Minibinder swaps against profilin

The target is profilin, with the sequence: MSWQSYVDNLMADGSCQDAAIVGYTDAKYVWASSEGGTFSGITADEIDVIVGKDREAFFTNGLTLGKKKCSVIRDSLPLDGDWTMDIRTKSQGGEPTYNVSVGRAGKVLVLVMGKEGVHGGGLNKKAYSMAKYLRDSGF

The starting minibinder is: QPGEVEIDDLLDFFGTPEASLAHLAGIYARAERDGTMSPAQKERLLAHIRELRRQSEERRRQQ

This is the structural model for those sequences.
């Protein structure tokens, strides 16, 4: 199964506007993402912030994803059994804000961005479930 | 302006001032333990904690 097919699977129910599979170990870049979406621009430096040892400063400094400014809502990425992080985009021109969830597998991160009005809890479950599947498969 | 987490985003995610407060208080405690935030950053978190506490008390009185 190609990495794009996992992205397609995440996108299939119509709740997400963007999804990505991103390497965070030695292959630290976007492996697959939605065409034309924000996640396609995620950089190694942005990945380093997500998986970094400092788990507190981003609550006040925020982070970026493909240069899009975001705030961090909840961080359980290092927590065994959870491996998720919840994020919200910032509005810069009056545009809507969107919830984002990150799931951590062994070698990859799963990212999903909801459409307007999609609640973060459902996105968290989606990211968790795909990351668990990939972790159990050796990724 | 800064990437600071916002009270409205916490309330939208967690659903109540009480749950939002518990979460943010945990972040503050870890920041104190780890020394990862400046005094100014911690004061901004404390301001959010105080506001969530106020909203929690107000909500409880209306029940």
């Amino acid at each position: 199964m190609s990495w794009q097919s996992y992205v397609d699977n995440l996108m299939a129910d119509g709740s997400c506007q963007d999804a990505a599979i991103v390497g965070y170990t030695d292959a630290k870049y976007v492996w697959a993402s939605s065409e034309g979406g924000t996640f396609s621009g995620i950089t190694a430096d942005e990945i380093d912030v997500i998986v970094g040892k400092d788990r507190e400063a981003f609550f006040t400094n925020g982070l970026t994803l493909g240069k899009k400014k975001c705030s961090v809502i909840r961080d359980s990425l290092p927590l065994d059994g959870d491996w998720t992080m919840d994020i919200r985009t910032k509005s810069q021109g009056g545009e809507p804000t969107y919830n984002v969830s990150v799931g951590r597998a062994g070698k990859v991160l799963v990212l999903v961005m909801g459409k307007e009005g999609v609640h973060g809890g459902g996105l968290n479950k989606k990211a968790y479930s795909m990351a668990k599947y990939l972790r159990d498969s050796g990724f | 302006q800064p990437g600071e987490v916002e009270i409205d985003d916490l309330l939208d995610f967690f659903g109540t001032p009480e749950a939002s407060l518990a979460h943010l208080a945990g972040i503050y405690a870890r920041a104190e333990r780890d020394g990862t935030m400046s005094p100014a950053q911690k004061e901004r978190l404390l301001a959010h904690i105080r506001e969530l506490r106020r909203q929690s008390e107000e909500r409880r009185r209306q029940q």

All structures and binding outcomes here are predictions drawn from modeled target–binder complexes, not measurements.

The first mutant, H23→F/R30→F/D34→S, is predicted to be strongly deleterious. In the parent, binder H23 hydrogen-bonds to the backbone of target I73 and packs on R74, while binder R30 and D34 lie by target E56. Phenylalanine cannot make histidine's hydrogen bond, which may matter more than removing the like charge of D34. The mutant has no reliable pose, so the cause is uncertain.

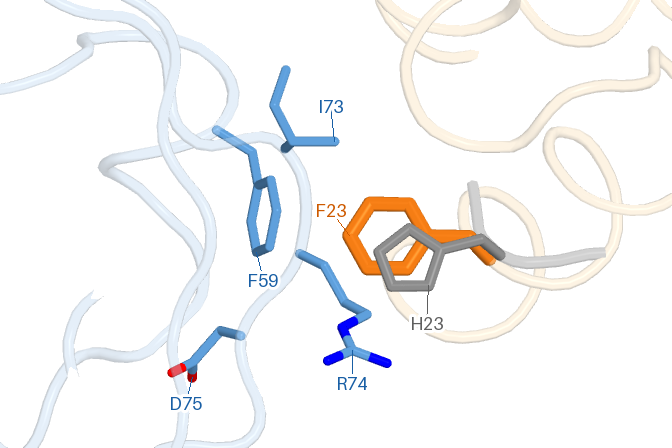
H23→F laid onto the parent's pose near target F59, I73 and R74, with the old side chain gray, the new one orange and target residues blue. The close-ups each come from a single predicted structure, whose polar contacts are dashed; only those that persist from model to model count as bonds in the text.

With G3→L/E4→F, in the binder's N-terminal loop, predicted affinity rises. L3 trades glycine's backbone hydrogen bond to target G62 for packing against G62, K69 and K90. F4 rests on target F59 and T60, keeping the backbone hydrogen bond to K90 but not the one to T60. Added nonpolar contact plausibly outweighs the lost bonds, though neither swap can be credited alone. This mutant becomes the parent.

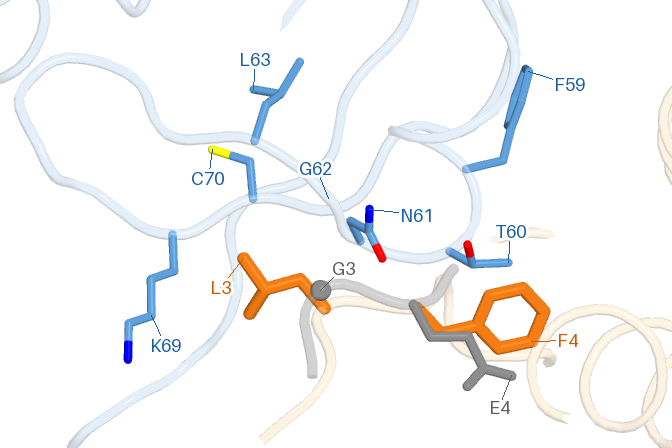
G3→L/E4→F with target F59, T60, G62 and K69.

F13→L/T36→V/M37→K is expected to reduce affinity sharply. The parent's F13, on helix 1, packs against target I73, R74, D86 and G120. In the loop after helix 2, T36 hydrogen-bonds to target E56, and M37 packs on E56 and T60. The swaps remove a ring and a hydroxyl and add a charge, and with no dependable model of the complex their effects cannot be separated.

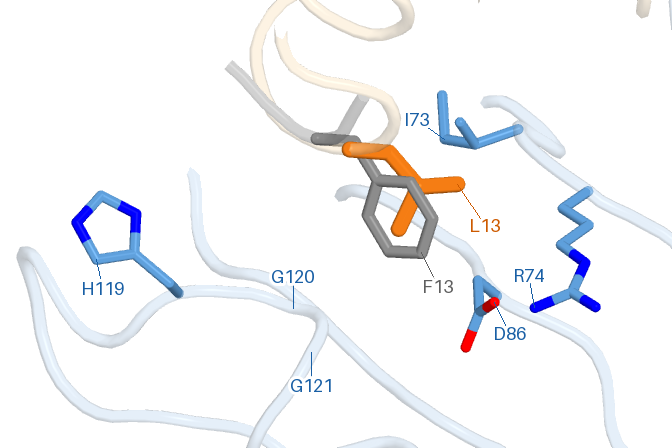
F13→L with target I73, R74, D86 and G120.

For L3→F/H23→F/R30→F, the predicted effect is strongly negative. The mutant cannot be placed with confidence. Besides enlarging the side chain by target G62, it gives up the H23 hydrogen bond to target I73 and the R30 salt bridge to target E56. Both mutants pairing F23 with F30 fare badly, suggesting that at least one of these helix 2 sites needs its polar group.

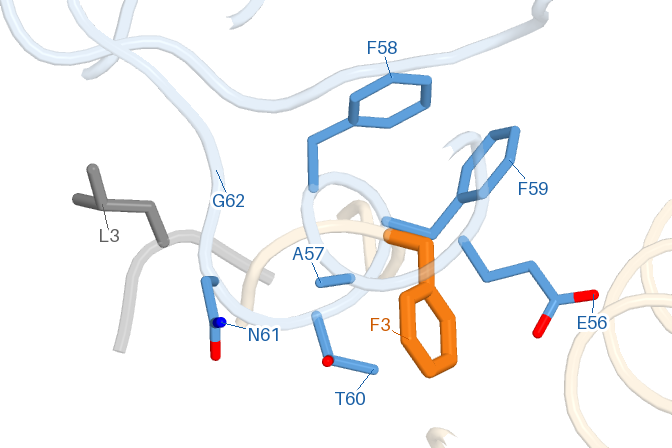
L3→F laid onto the parent's pose near target F59, T60, N61 and G62.

F4→H alone makes predicted affinity fall steeply. Binder F4 lies against target F59 and T60, whereas the histidine mutant finds no convincing pose. Histidine is aromatic too, but smaller and more polar, so it probably covers this patch less well. Because this is a single swap, the loss traces to position 4.

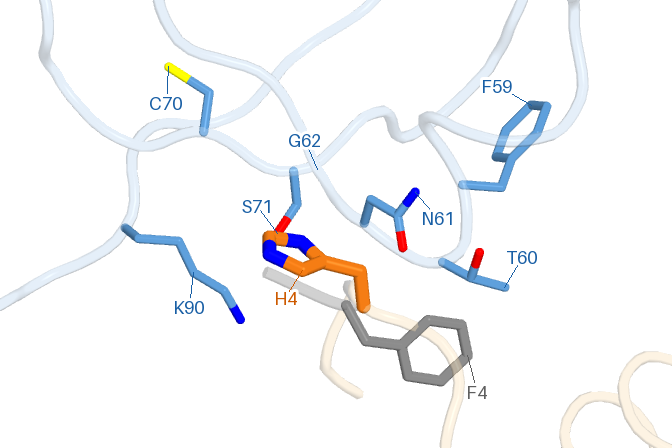
F4→H with target F59, T60 and K90.

L3→V/F4→L/F13→V is predicted to be highly deleterious. Binder V3 makes a backbone hydrogen bond with target T60 and packs on N61, G62, C70, S71 and K90. However, L4 keeps only T60, losing F59 and the bond to K90, and V13 keeps I73 and R74 but no longer reaches D86, H119 or G120. Binder D12 also loses its bond to target H119. The smaller side chains at 4 and 13 are the likelier culprits.

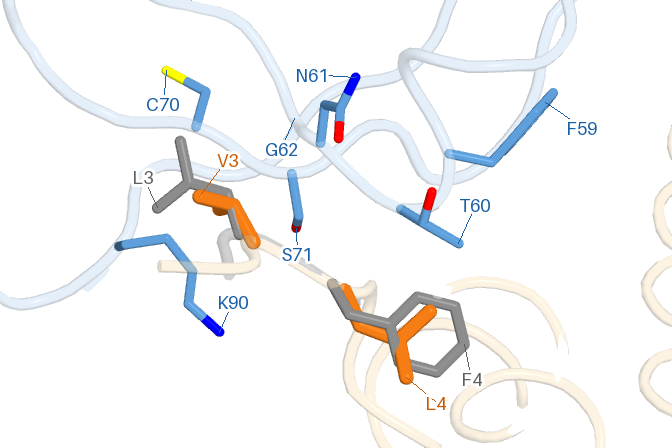
L3→V/F4→L with target F59, T60, G62, S71 and K90.

Predicted affinity falls a long way with P2→E/D12→A/F14→M. Binder P2 only grazes target T60, but D12 forms a salt bridge with target R88, and F14 packs on target I73 and R74. Alanine cannot pair with arginine, and methionine lacks the flat ring. Either could weaken helix 1's hold, though the pose is too uncertain to show which.

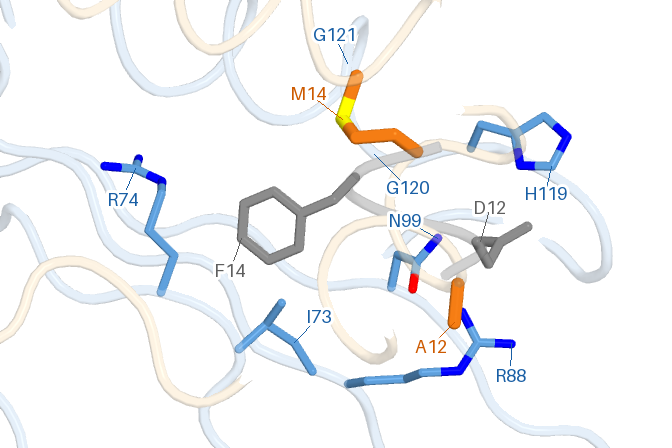
D12→A/F14→M with target I73, R74, R88 and H119.

A31→H/Q41→H is expected to reduce affinity greatly. The binder shifts, and H31 makes no lasting contact where alanine brushed target E56. On helix 3, H41 packs on target E56 and F59 in place of glutamine's hydrogen bonds to T60 and N61. The bonds from binder D12 to target H119 and binder T36 to target E56 also go, so the rings may fit only by displacing the binder.

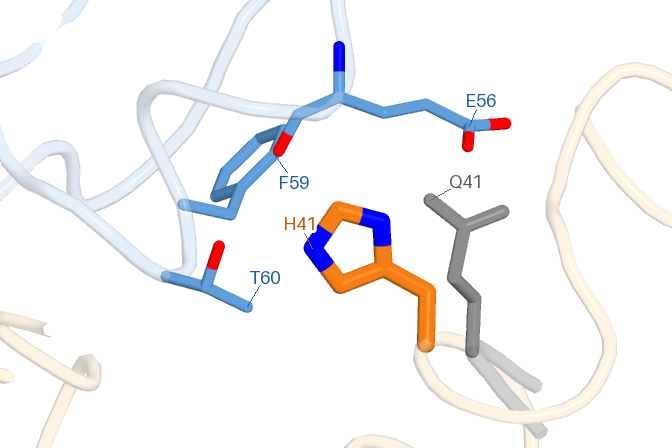
Q41→H, with the old binder laid onto the new pose, near target E56, F59 and T60.

L3→G/S20→A/I27→V is predicted to be neutral, and the parent is kept. Binder G3 only skims the surface that leucine packed on, position 20 has no steady contact either way, and V27 still packs on target F59. Unless the swaps offset one another, leucine at 3 is dispensable, which hints that F4 supplied much of the earlier gain.

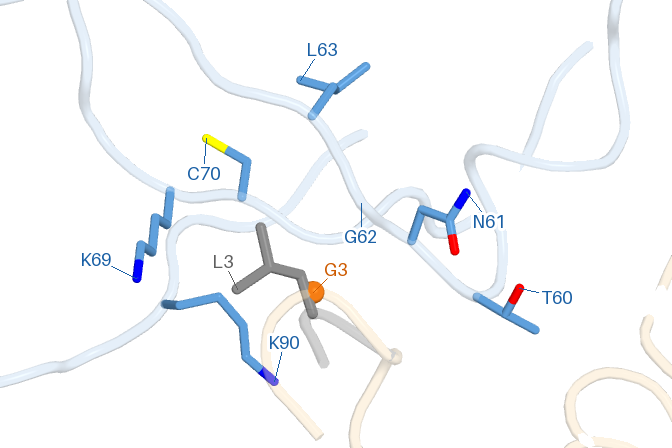
L3→G with target G62, K69 and K90.

The predicted effect of A31→T is positive. Alanine, on helix 2, hardly reaches target E56, while threonine hydrogen-bonds to it. Binder T36 loses its own contacts with E56, but L3 gains packing on target N61 and L45 on target F59. A small hydroxyl-bearing side chain seems to suit this carboxylate, with which the bulkier histidine made no steady contact. T31 is carried into the new parent.

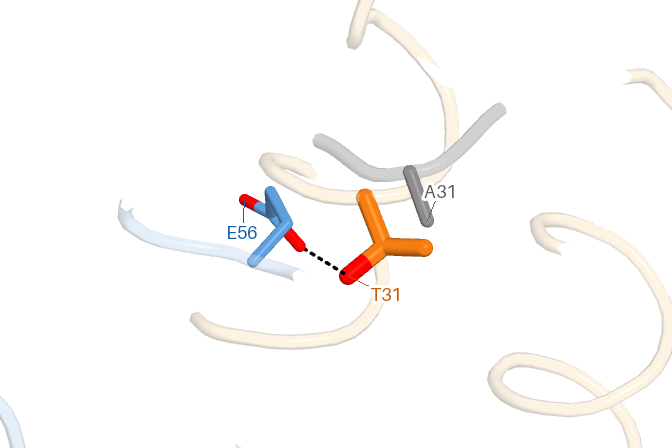
A31→T with target E56.

With I27→R/S56→T, predicted affinity falls sharply. Binder I27 packs on target F59, and binder S56, on helix 3, has no steady contact with the target. Arginine puts a long, charged side chain at a packing site, while β-branched threonine is less comfortable in a helix. No trustworthy pose emerges, so the contacts cannot say which swap is responsible.

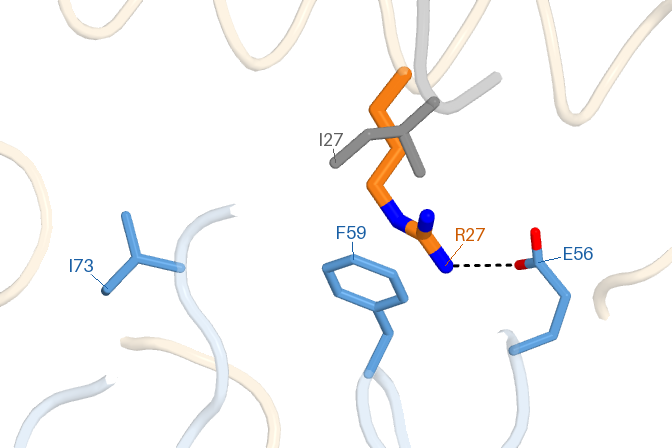
I27→R with target E56, F59 and I73.

E6→Q/D9→S is predicted to be severely deleterious. In the parent, binder E6 forms a salt bridge with target K90, and D9 with target R88. The mutant adopts a different pose, in which Q6 has no stable partner and S9 packs on target I73. These acids probably help align the binder on the target's basic residues, a job neutral polar groups do poorly.

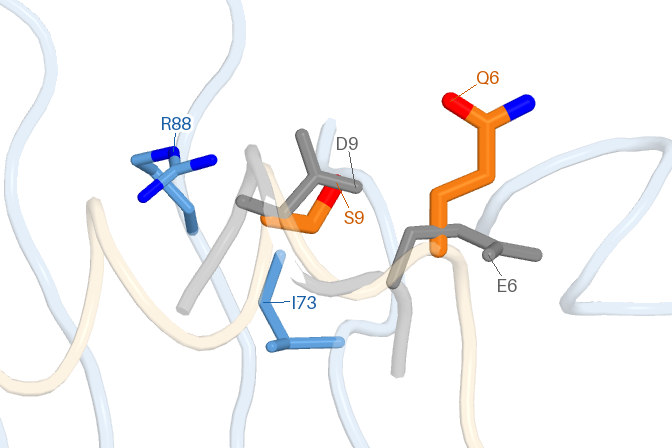
E6→Q/D9→S, with the old binder laid onto the new pose, near target I73 and R88.

F4→I/R30→N has a large negative predicted effect. The parent's F4 packs on target T60, and R30 forms a salt bridge with target E56 and a hydrogen bond to the backbone of R55. Isoleucine lacks the ring, and asparagine lacks arginine's reach and charge. Both losses could contribute, but the mutant's placement is unresolved.

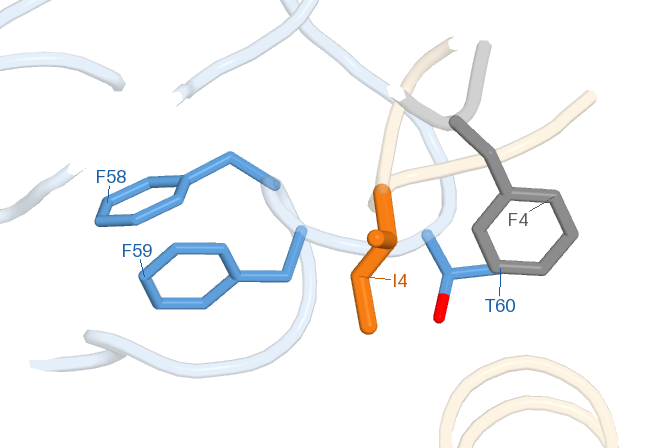
F4→I laid onto the parent's pose near target F58, F59 and T60.

V5→F/R30→P is expected to reduce affinity substantially. Binder V5 lightly touches target S71, V72 and I73, where a ring may not fit. Proline at 30 removes the arginine's bonds to target R55 and E56 and is likely to distort helix 2. These remain inferences, since the modeled complex is unreliable.

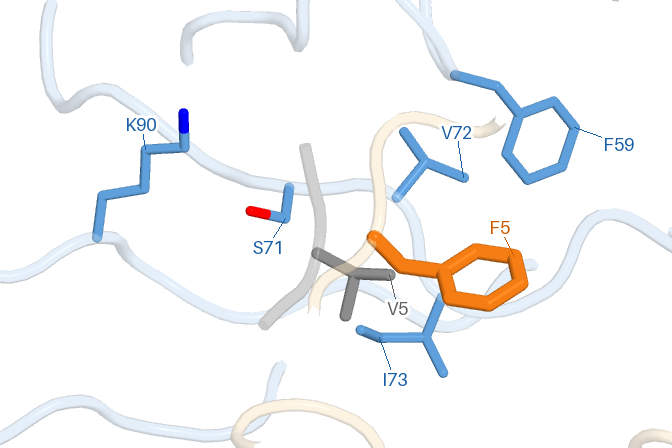
V5→F with target S71, V72 and I73.

Predicted affinity is essentially unchanged by L3→V/R44→H, so the parent stays. Binder V3 keeps the backbone hydrogen bond with target T60 and most of leucine's packing, exchanging K69 for S71. Binder position 44 scarcely meets target T60 as either residue. Valine's acceptance here supports blaming the earlier L3→V/F4→L/F13→V loss on the other two swaps.

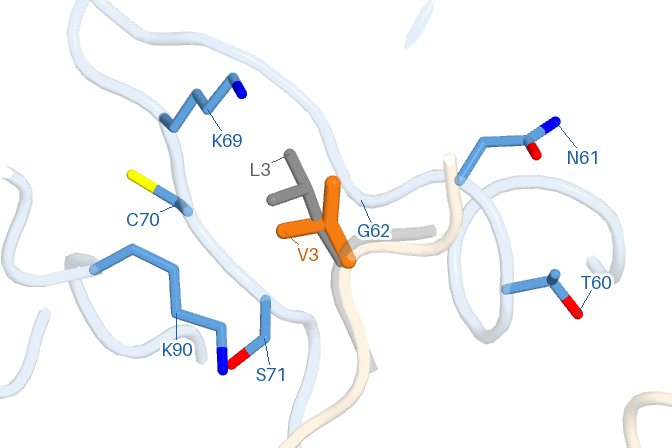
L3→V with target T60, G62, K69, S71 and K90.

F13→M/S20→V/I27→R is predicted to be beneficial. Binder M13 loses target R74 but still packs on I73, D86 and G120, and V20 makes no steady contact. R27 keeps the packing on target F59 and adds a salt bridge with E56, which binder R30 gives up, while D12 gains a hydrogen bond to target H119. Arginine's hydrocarbon stem and charged tip plausibly suit this mixed patch. No swap is isolated, and since I27→R also appeared in a poor mutant, its value may depend on its companions. All three pass to the new parent.

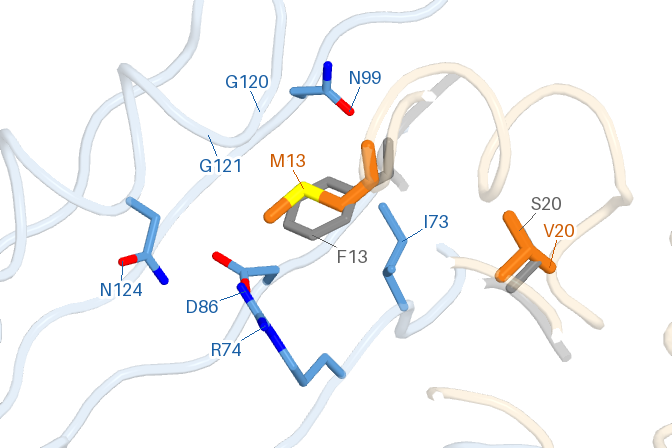
F13→M/S20→V with target I73, R74, D86 and G120.

For L3→M/F4→L/D12→E, predicted affinity falls markedly. The parent's L3 and F4 lie along target T60 to G62, and D12 pairs with target R88 while hydrogen-bonding to N99 and H119. Glutamate keeps the charge but may be too long for that network, and F4 again loses its ring. Without a credible pose, neither explanation can be confirmed.

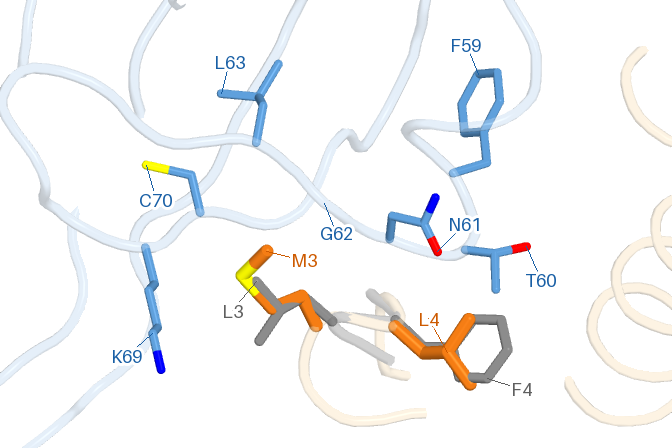
L3→M/F4→L with target F59, T60, G62 and K69.

The best design overall carries G3→L/E4→F/F13→M/S20→V/I27→R/A31→T. Its modeled interface is confident, and its predicted affinity is far above that of the start.

Its sequence is: QPLFVEIDDLLDMFGTPEAVLAHLAGRYARTERDGTMSPAQKERLLAHIRELRRQSEERRRQQ

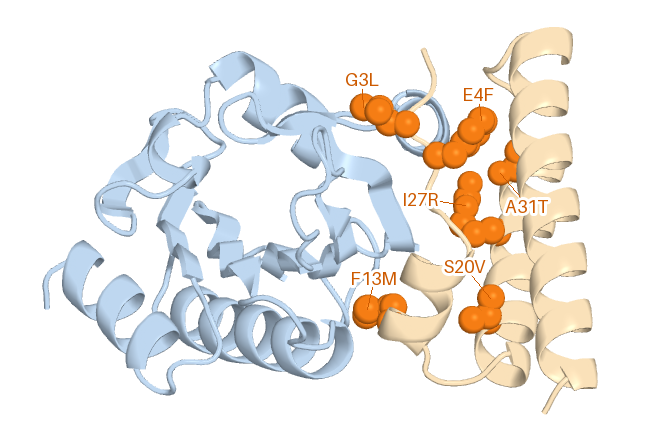
The final complex, with the target pale blue, the binder pale orange and side chains that differ from the start as orange spheres.

The predictions favor phenylalanine at binder position 4, against target T60. Every mutant replacing it fares much worse, although only histidine is tested alone. Position 3 is more forgiving, accepting leucine, valine or glycine. Acids at binder 6, 9 and 12 are favored opposite target K90 and R88, with aspartate at 12 also reaching N99 and H119. Binder 13 appears to need a nonpolar side chain long enough to span target I73, D86 and G120, such as methionine or phenylalanine. Beside it, binder F14 and H23 hold target I73 and R74, with H23 supplying a hydrogen bond.

Around target E56 and F59, the predictions favor threonine at binder 31 and, alongside M13 and V20, arginine at 27. Binder R30 is best kept, though it is never swapped alone. The changes to avoid are neutralizing the acids, shrinking the side chains at 4 and 13, putting proline in helix 2, and replacing hydrogen-bonding residues such as H23 and Q41 with rings that do not keep their bonds.